# A nanobody against a Microvirgula HMA domain-containing protein

The surface this nanobody covers belongs to an HMA domain-containing protein from Microvirgula. It is made of helices and neighbouring loops, with hydrophobic patches lying among charged side chains. Every structure and outcome described here is computed, and none has been tested in the laboratory.

Target sequence: MPDRELSKCRDIVVLAEPDAAAALLGRLPGVSAQAFPDQQRVTVRYDVDQHQYQQLRALLLQCGFPLEDSHYARMRDALIDYSESVQLHNLGVPATALKSREAYMHVYEQHMHGDHDATPEELRREL

Starting nanobody: QVQLVESGGGLVQPGRSLRLSCAASGYTISFRRSAWYRQAPGKQRELVASIVLEDLTNYADSVKGRFTISRDNGKNTVYLQMNSLKPEDTAVYYCNVNPGNYWGQGTQVTVSS

The predicted pose of the binder on its target:
């Protein structure tokens, strides 16, 4: 039951190249992502104590993927972000998760080259 | 004051190669989406190639196997190597970067005997 509550499955509308966006997200440890290009959609799965919706969306935006940006989308995203923040608070998980593109990209560089199997530590909340 | 300066265009014969460059200033291109688009007379602008990571690239079907997008993050420059050029590749080529949706002025490529 607790592991089930940590698991999230979210849809992100990616207006251009959702297959590349899914490939980028899927390189993060503990993240799986699948693109549905005909729907401009990426389905992403993660555990909330390892990654958060806000961080995954921010990574895509900072890497240059256009995401849906409407009043409704902003309200939906805010509710998701709030829900995950409440859950993290209730679990006692420290708010030390990295949000910067540079931090995520550093992990990608190490992971992409295959030199460091311990690549996920920089994205872990215990950084 | 983002500036994108394309260069490397010209008139070439079919089957030859050109390398386009897009030098960015006021904007860091590393780990961001850079793209080359082209627009032929009377046609809509179309995506030619894009890059986010060195191994995370996309190409239009019409250029796969002939064109290669790459970049040099130290020079803050994105490249398009265009091999086996055909008359159908004749167009103005534009550099585009995101986030920000910045565009260069374009460089003309003409492939003609």
């Amino acid at each position: 039951m607790p592991d089930r509550e940590l698991s999230k499955c979210r849809d992100i509308v990616v207006l251009a190249e959702p297959d590349a966006a899914a490939a980028l997200l899927g390189r993060l440890p503990g993240v799986s992502a699948q693109a549905f290009p005909d729907q401009q959609r990426v389905t992403v799965r993660y555990d909330v104590d390892q990654h958060q919706y806000q961080q995954l969306r921010a990574l895509l935006l900072q890497c240059g993927f256009p995401l849906e940006d409407s009043h409704y989308a902003r309200m939906r995203d805010a509710l998701i972000d709030y829900s995950e923040s409440v859950q993290l608070h209730n679990l006692g998980v420290p708010a030390t998760a990295l949000k910067s593109r540079e931090a995520y990209m550093h992990v990608y560089e190490q992971h992409m080259h295959g030199d460091h199997d311990a690549t996920p530590e920089e994205l872990r909340r215990e950084l | 004051q983002v500036q994108l300066v394309e260069s490397g265009g010209g008139l070439v014969q079919p089957g030859r190669s050109l390398r386009l460059s897009c030098a960015a200033s006021g904007y860091t291109i590393s780990f961001r989406r850079s793209a080359w688009y082209r627009q032929a007379p009377g046609k809509q602008r179309e995506l030619v190639a894009s890059i986010v990571l060195e191994d995370l690239t996309n190409y239009a079907d019409s250029v796969k196997g002939r064109f290669t997008i790459s970049r040099d993050n130290g020079k803050n420059t994105v490249y398009l190597q265009m091999n086996s050029l055909k008359p159908e590749d004749t167009a103005v080529y534009y550099c585009n970067v995101n986030p920000g949706n910045y565009w260069g002025q374009g460089t003309q490529v003409t492939v003609s005997s």

Residues are numbered sequentially along each chain, without an antibody numbering scheme. In the starting model, the nanobody's CDR1 reaches both the target's C63–G64 stretch and the helix carrying R101 and M105. CDR2 spans target residues E17 to R27 and also meets F65 and M112, while CDR3 touches target G64. Each round mutates the reference, meaning the best nanobody so far, and is judged against it.

## The salt bridges to target E17 and R27

Round 1 makes R33S/L56T, and predicted binding is greatly reduced. In the reference, binder R33 forms a salt bridge with target E17, shares a backbone hydrogen bond with target C63 and rests against target G64. Binder L56 covers target A20 and L24. The variant cannot be placed reliably. Serine removes a charge and threonine shrinks a hydrophobic side chain, so either could be responsible.

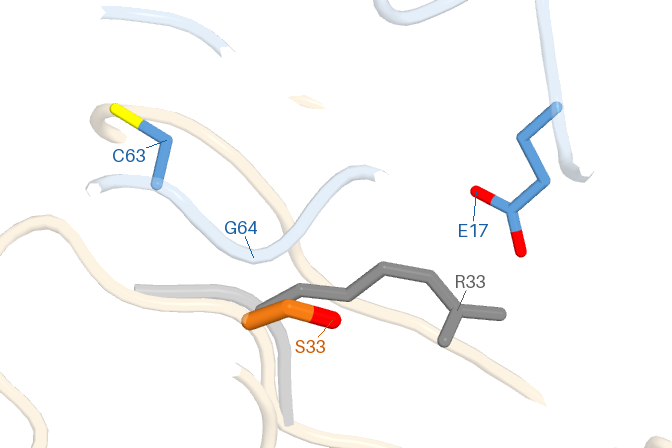
R33S laid onto the earlier design's pose near target E17, C63 and G64, with the old side chain gray, the new one orange and target residues blue. Here and below, any dashes link polar atoms that lie close in one sampled model; the text goes by what most predictions agree on, which may be fewer bonds.

In round 2, R33K alone is predicted to bind worse. Lysine keeps the positive charge that faces target E17, but it is shorter than arginine and offers fewer hydrogen-bonding geometries. The model finds no dependable placement, which suggests that charge alone is not enough in this background.

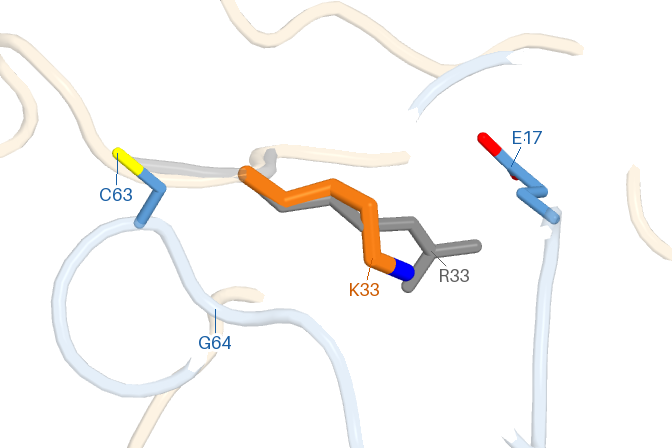
R33K superposed on the earlier design's pose, beside target E17, C63 and G64.

D55E, in round 3, is predicted to be severely damaging. Binder D55 pairs with target R27 and lies against target M112. Glutamate carries the same charge one carbon further out, and the complex becomes uncertain. The salt bridge may depend on aspartate's shorter reach.

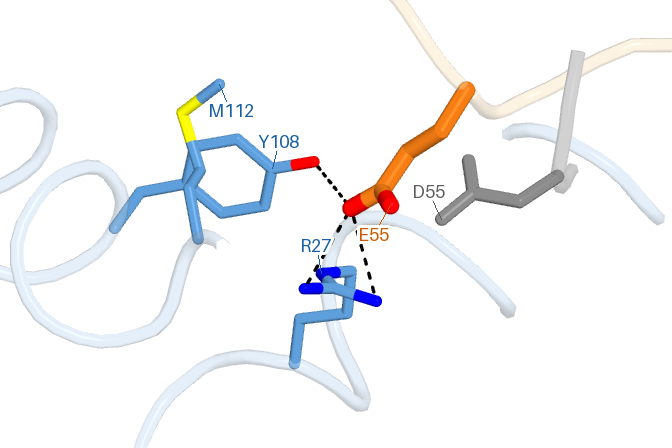
D55E with target R27, Y108 and M112.

## CDR3 beside target G64

Round 4 introduces N98L, which underperforms in silico. Binder N98 sits against target G64, a loop residue that presents only backbone. A branched, nonpolar leucine may suit that surface less well than an amide, although the variant's position is too uncertain to show this.

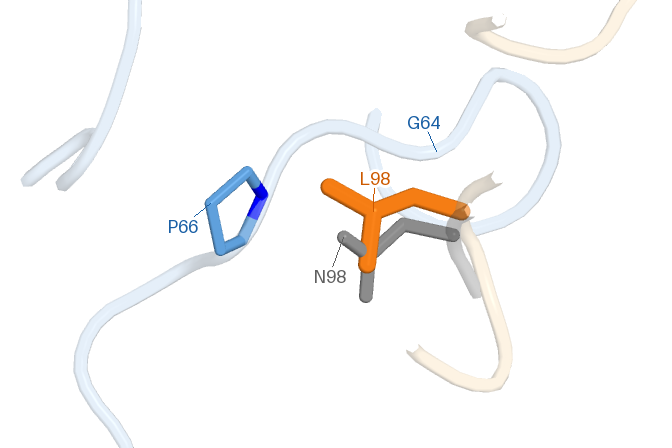
N98L next to target G64 and P66.

With N98G in round 5, predicted binding is sharply reduced. Glycine removes the side chain that meets target G64 and can make CDR3 more flexible, and no trustworthy complex emerges. Taken with the leucine result, this points to a preference for asparagine's size and polarity.

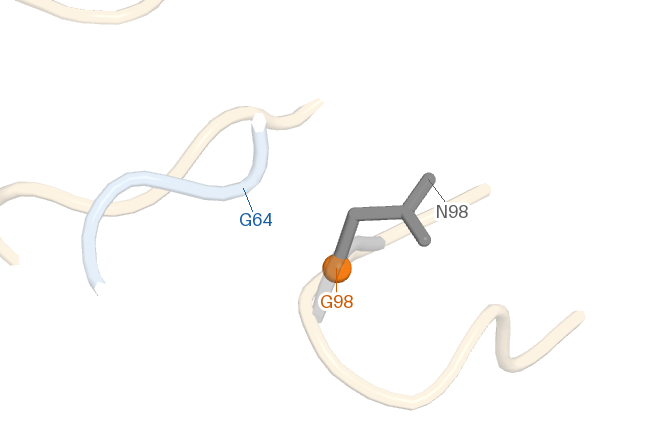
N98G overlaid on the earlier design's pose, near target G64.

## CDR1 and CDR2 across the site

Round 6 tests F31V, and the variant is predicted to bind worse. Binder F31 lies across target M105 and E109, whereas valine reaches only M105. The smaller side chain covers less of the helix, a likely reason for the loss.

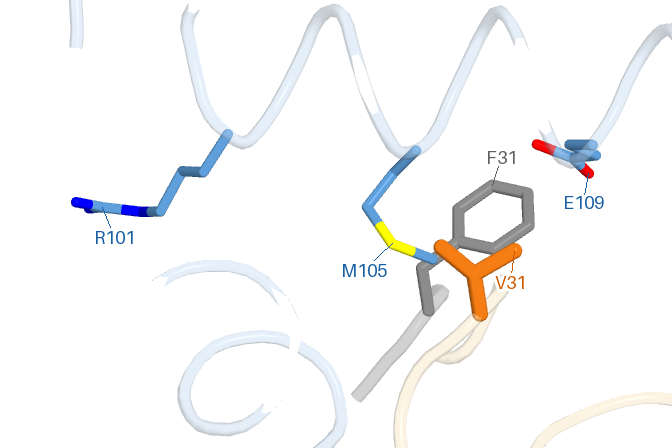
F31V with target R101, M105 and E109.

V52I underperforms in silico in round 7. Binder V52 makes a hydrophobic contact with target F65. Isoleucine keeps that chemistry and adds one carbon, yet the model cannot settle on a binding mode. There may be little spare room beside the aromatic ring.

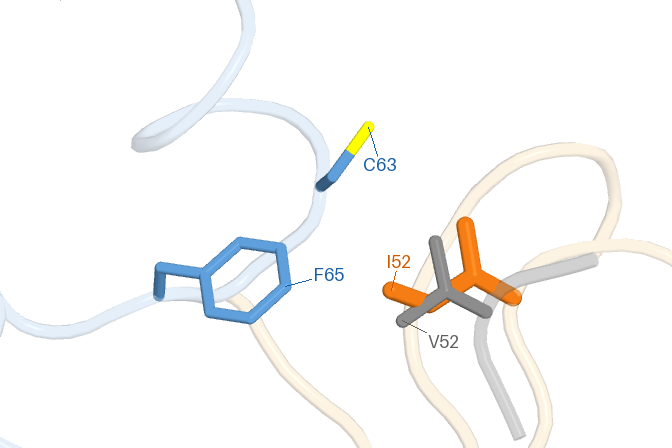
V52I beside target C63 and F65.

Round 8 reverses a charge with R32E, and is predicted to bind much worse. Binder R32 lies close to target R101, so an acid might be expected to turn repulsion into attraction. Instead the variant has no reliable placement, and the contacts do not explain why.

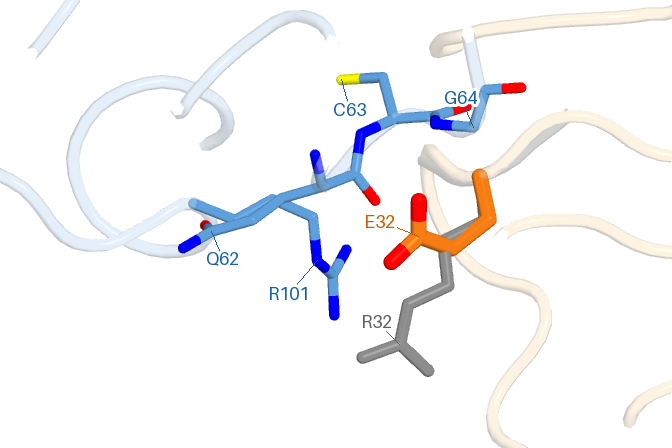
R32E laid onto the earlier design's pose, among target Q62, C63, G64 and R101.

In round 9, S50N is predicted to be damaging. The hydroxyl of binder S50 hydrogen bonds to target E17. Asparagine can also donate a hydrogen bond, but it is bulkier and may not fit the same space. Its contacts cannot be read with confidence.

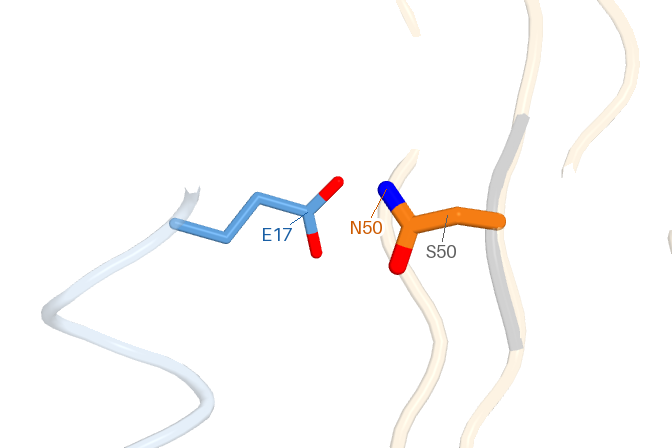
S50N superposed on the earlier design's pose, facing target E17.

Round 10 combines R32K/L56I, and predicted binding is greatly improved. Where binder R32 held its charge near target R101, K32 only grazes target Q62, C63 and R101. Binder I56 keeps leucine's contacts with target A20 and L24 and adds A23. Elsewhere, binder R33 gains a hydrogen bond to the target G64 backbone and contact with target F65, and binder N58 hydrogen bonds to target D19.

Eased repulsion and a closer hydrophobic fit are both plausible, and this round alone cannot separate them. Both mutations enter the reference.

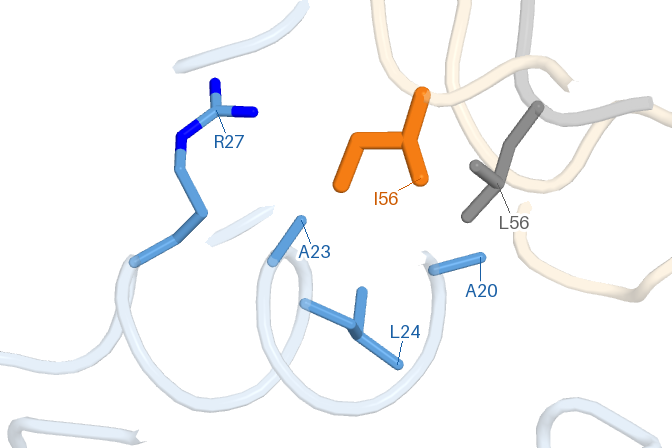
L56I against target A20, A23, L24 and R27.

Round 11 makes K32E, which outperforms the new reference in silico and is carried forward. In place of lysine's glancing contacts, binder E32 hydrogen bonds to target Q62 and rests on target C63. Binder F31 and N98 also reach C63, and binder L53 gains contact with target R27, while binder R33 loses its contacts with target G64 and F65.

This variant differs from the one in round 8 only by having isoleucine at binder position 56. With E32 present, then, L56I makes a large predicted difference. One reading is that the acid helps only once CDR2 is well seated on its helix.

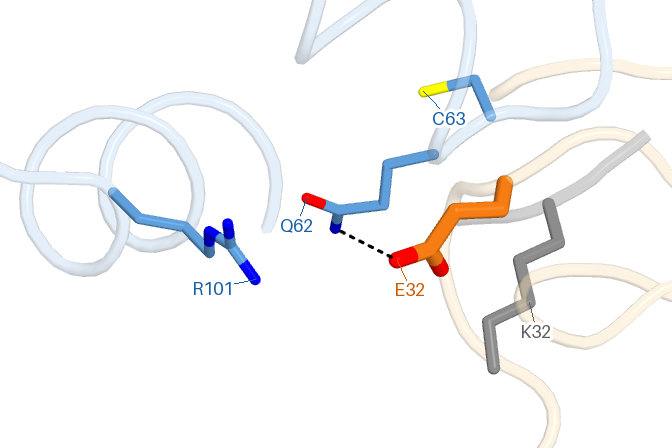
K32E with target Q62, C63 and R101.

## The polar contacts from target E17 to Q62

R33M, in round 12, is predicted to bind far worse. Binder R33 still holds its salt bridge to target E17 and its backbone bond to target C63. Methionine is long and flexible but uncharged, and it yields no credible complex. Losing the partner for E17 is the likely cause.

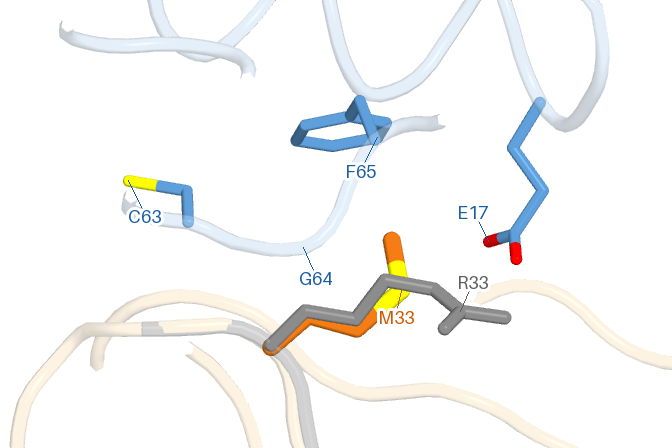
R33M overlaid on the earlier design's pose, near target E17, C63, G64 and F65.

Round 13 applies S50N to the current reference, and predicted binding is strongly reduced. The serine that hydrogen bonds to target E17 is again replaced, and the placement is again uncertain. The same direction in two backgrounds suggests a local need for a small donor.

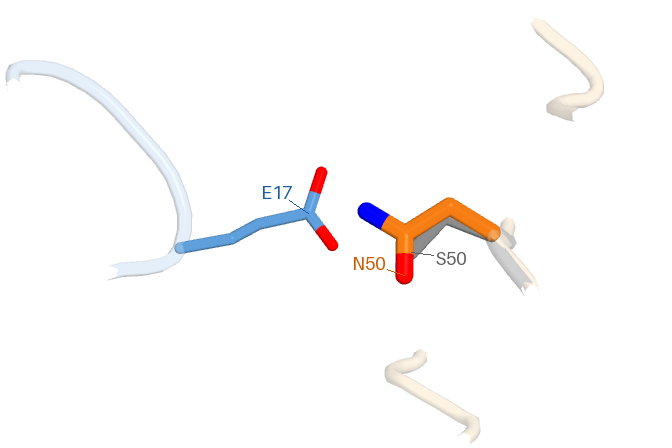
S50N laid onto the earlier design's pose, beside target E17.

In round 14, E32S/P99E underperforms by a wide margin in silico. Both original binder residues meet target Q62: E32 through a hydrogen bond, while also touching target C63, and P99 through its ring. Serine may be too short to keep the bond, and replacing proline may loosen CDR3. With no reliable structure and two simultaneous changes, neither can be singled out.

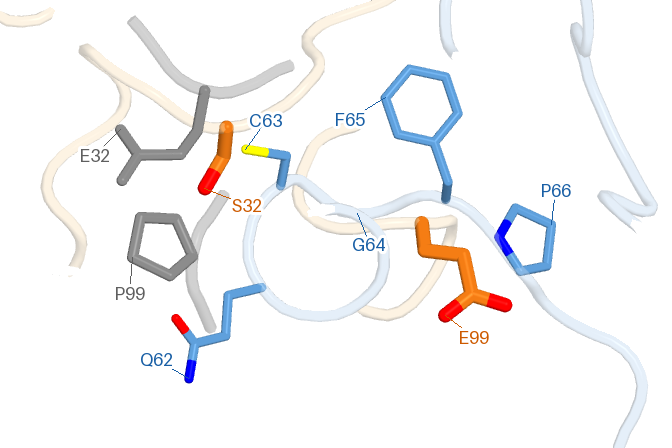
E32S/P99E with target Q62, C63, G64, F65 and P66.

Round 15 makes S30N/E32D, which is predicted to be tolerated, leaving binding essentially unchanged. Binder position 30 stays peripheral, brushing target R101, M105 and M112 instead of E109 and M112. Binder D32 keeps contact with target C63 but trades the Q62 hydrogen bond for a salt bridge to target R101. Binder F31 shifts from C63 to R101, and binder R33 gains contact with C63. These exchanges may roughly cancel, and the reference stays as it is.

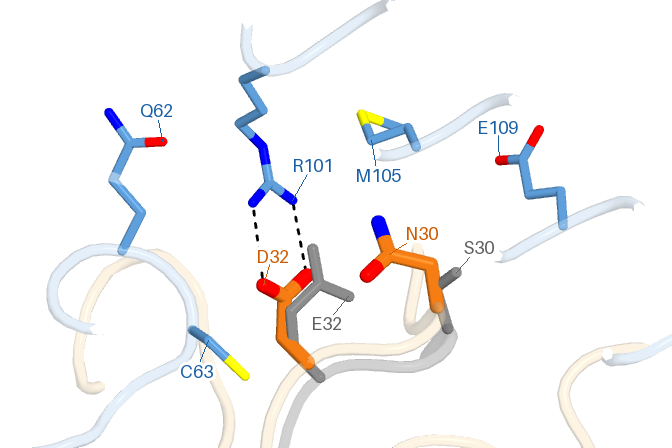
S30N/E32D with target Q62, C63, R101, M105 and E109.

R33Q/N58Q, in round 16, is predicted to be highly damaging. Both mutations affect partners of target E17: binder R33 supplies the salt bridge, and binder N58 touches and hydrogen bonds to the same residue. Glutamine removes the charge at one position and lengthens the amide at the other. The model cannot position this variant with confidence, and the loss cannot be assigned to either mutation alone.

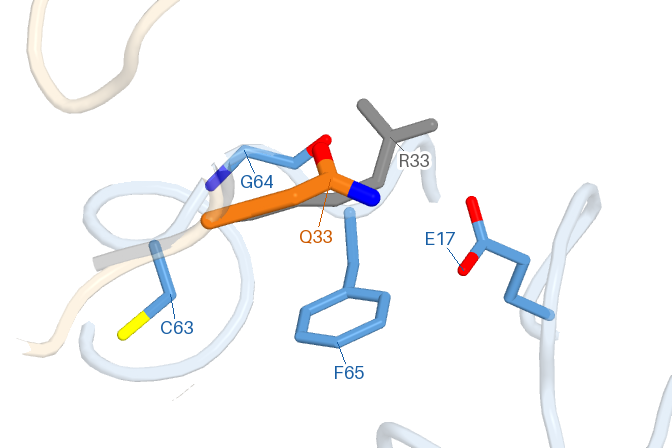
R33Q superposed on the earlier design's pose, near target E17, C63, G64 and F65.

Round 17 makes R33K on the current reference, and the variant is predicted to bind better. Binder K33 keeps the salt bridge with target E17 and the backbone bond with target C63. It adds a hydrogen bond to the target G64 backbone and lies against G64 and F65, restoring contacts that arginine lost in round 11. The same mutation is unfavorable in round 2, so lysine's fit appears to depend on E32, I56 or both. K33 is kept.

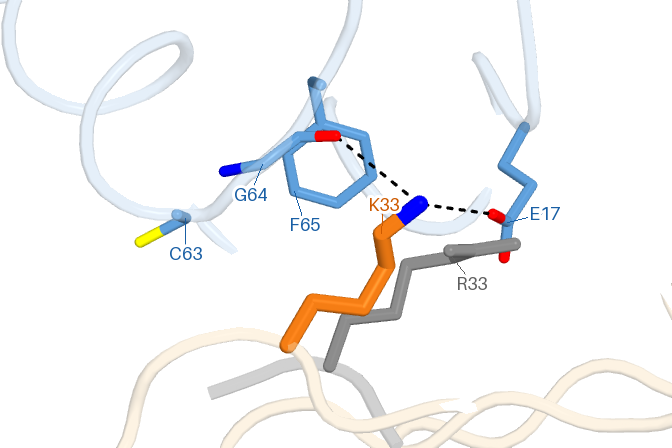
R33K with target E17, C63, G64 and F65.

## The interface as a whole

The best design is that of round 17, carrying R32E/R33K/L56I relative to the start. It is predicted to bind far better than the starting nanobody, and its interface is modelled with confidence.

Final nanobody: QVQLVESGGGLVQPGRSLRLSCAASGYTISFEKSAWYRQAPGKQRELVASIVLEDITNYADSVKGRFTISRDNGKNTVYLQMNSLKPEDTAVYYCNVNPGNYWGQGTQVTVSS

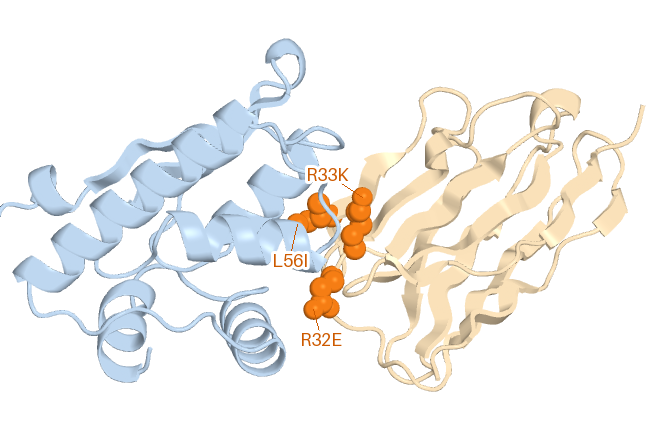
The whole final complex, with the target pale blue, the binder pale orange and the side chains that differ from the start as orange spheres.

The predictions favor a binder that surrounds target E17 with a positive charge at position 33, a small hydroxyl at 50 and an amide at 58. Target R27 is best met by the short acid D55. An acid also suits binder position 32 once I56 is present, and in the final model E32 both hydrogen bonds to target Q62 and forms a salt bridge with target R101.

The hydrophobic surfaces appear selective about shape. The models favor isoleucine at binder position 56 over target A20, A23 and L24, with valine at 52 against target L24 and F65. The aromatic ring of binder F31 contacts target L59, C63, Y104, M105 and Y108. In CDR3, N98 and P99 cover the target's Q62–G64 stretch and are worth retaining.

The predictions argue against a neutral residue at binder position 33, larger side chains at 50, 52 or 55, valine at 31, and leucine or glycine at 98. They also favor judging positions 32, 33 and 56 together, since glutamate at 32 and lysine at 33 each reverse their predicted effect when the rest of the binder changes.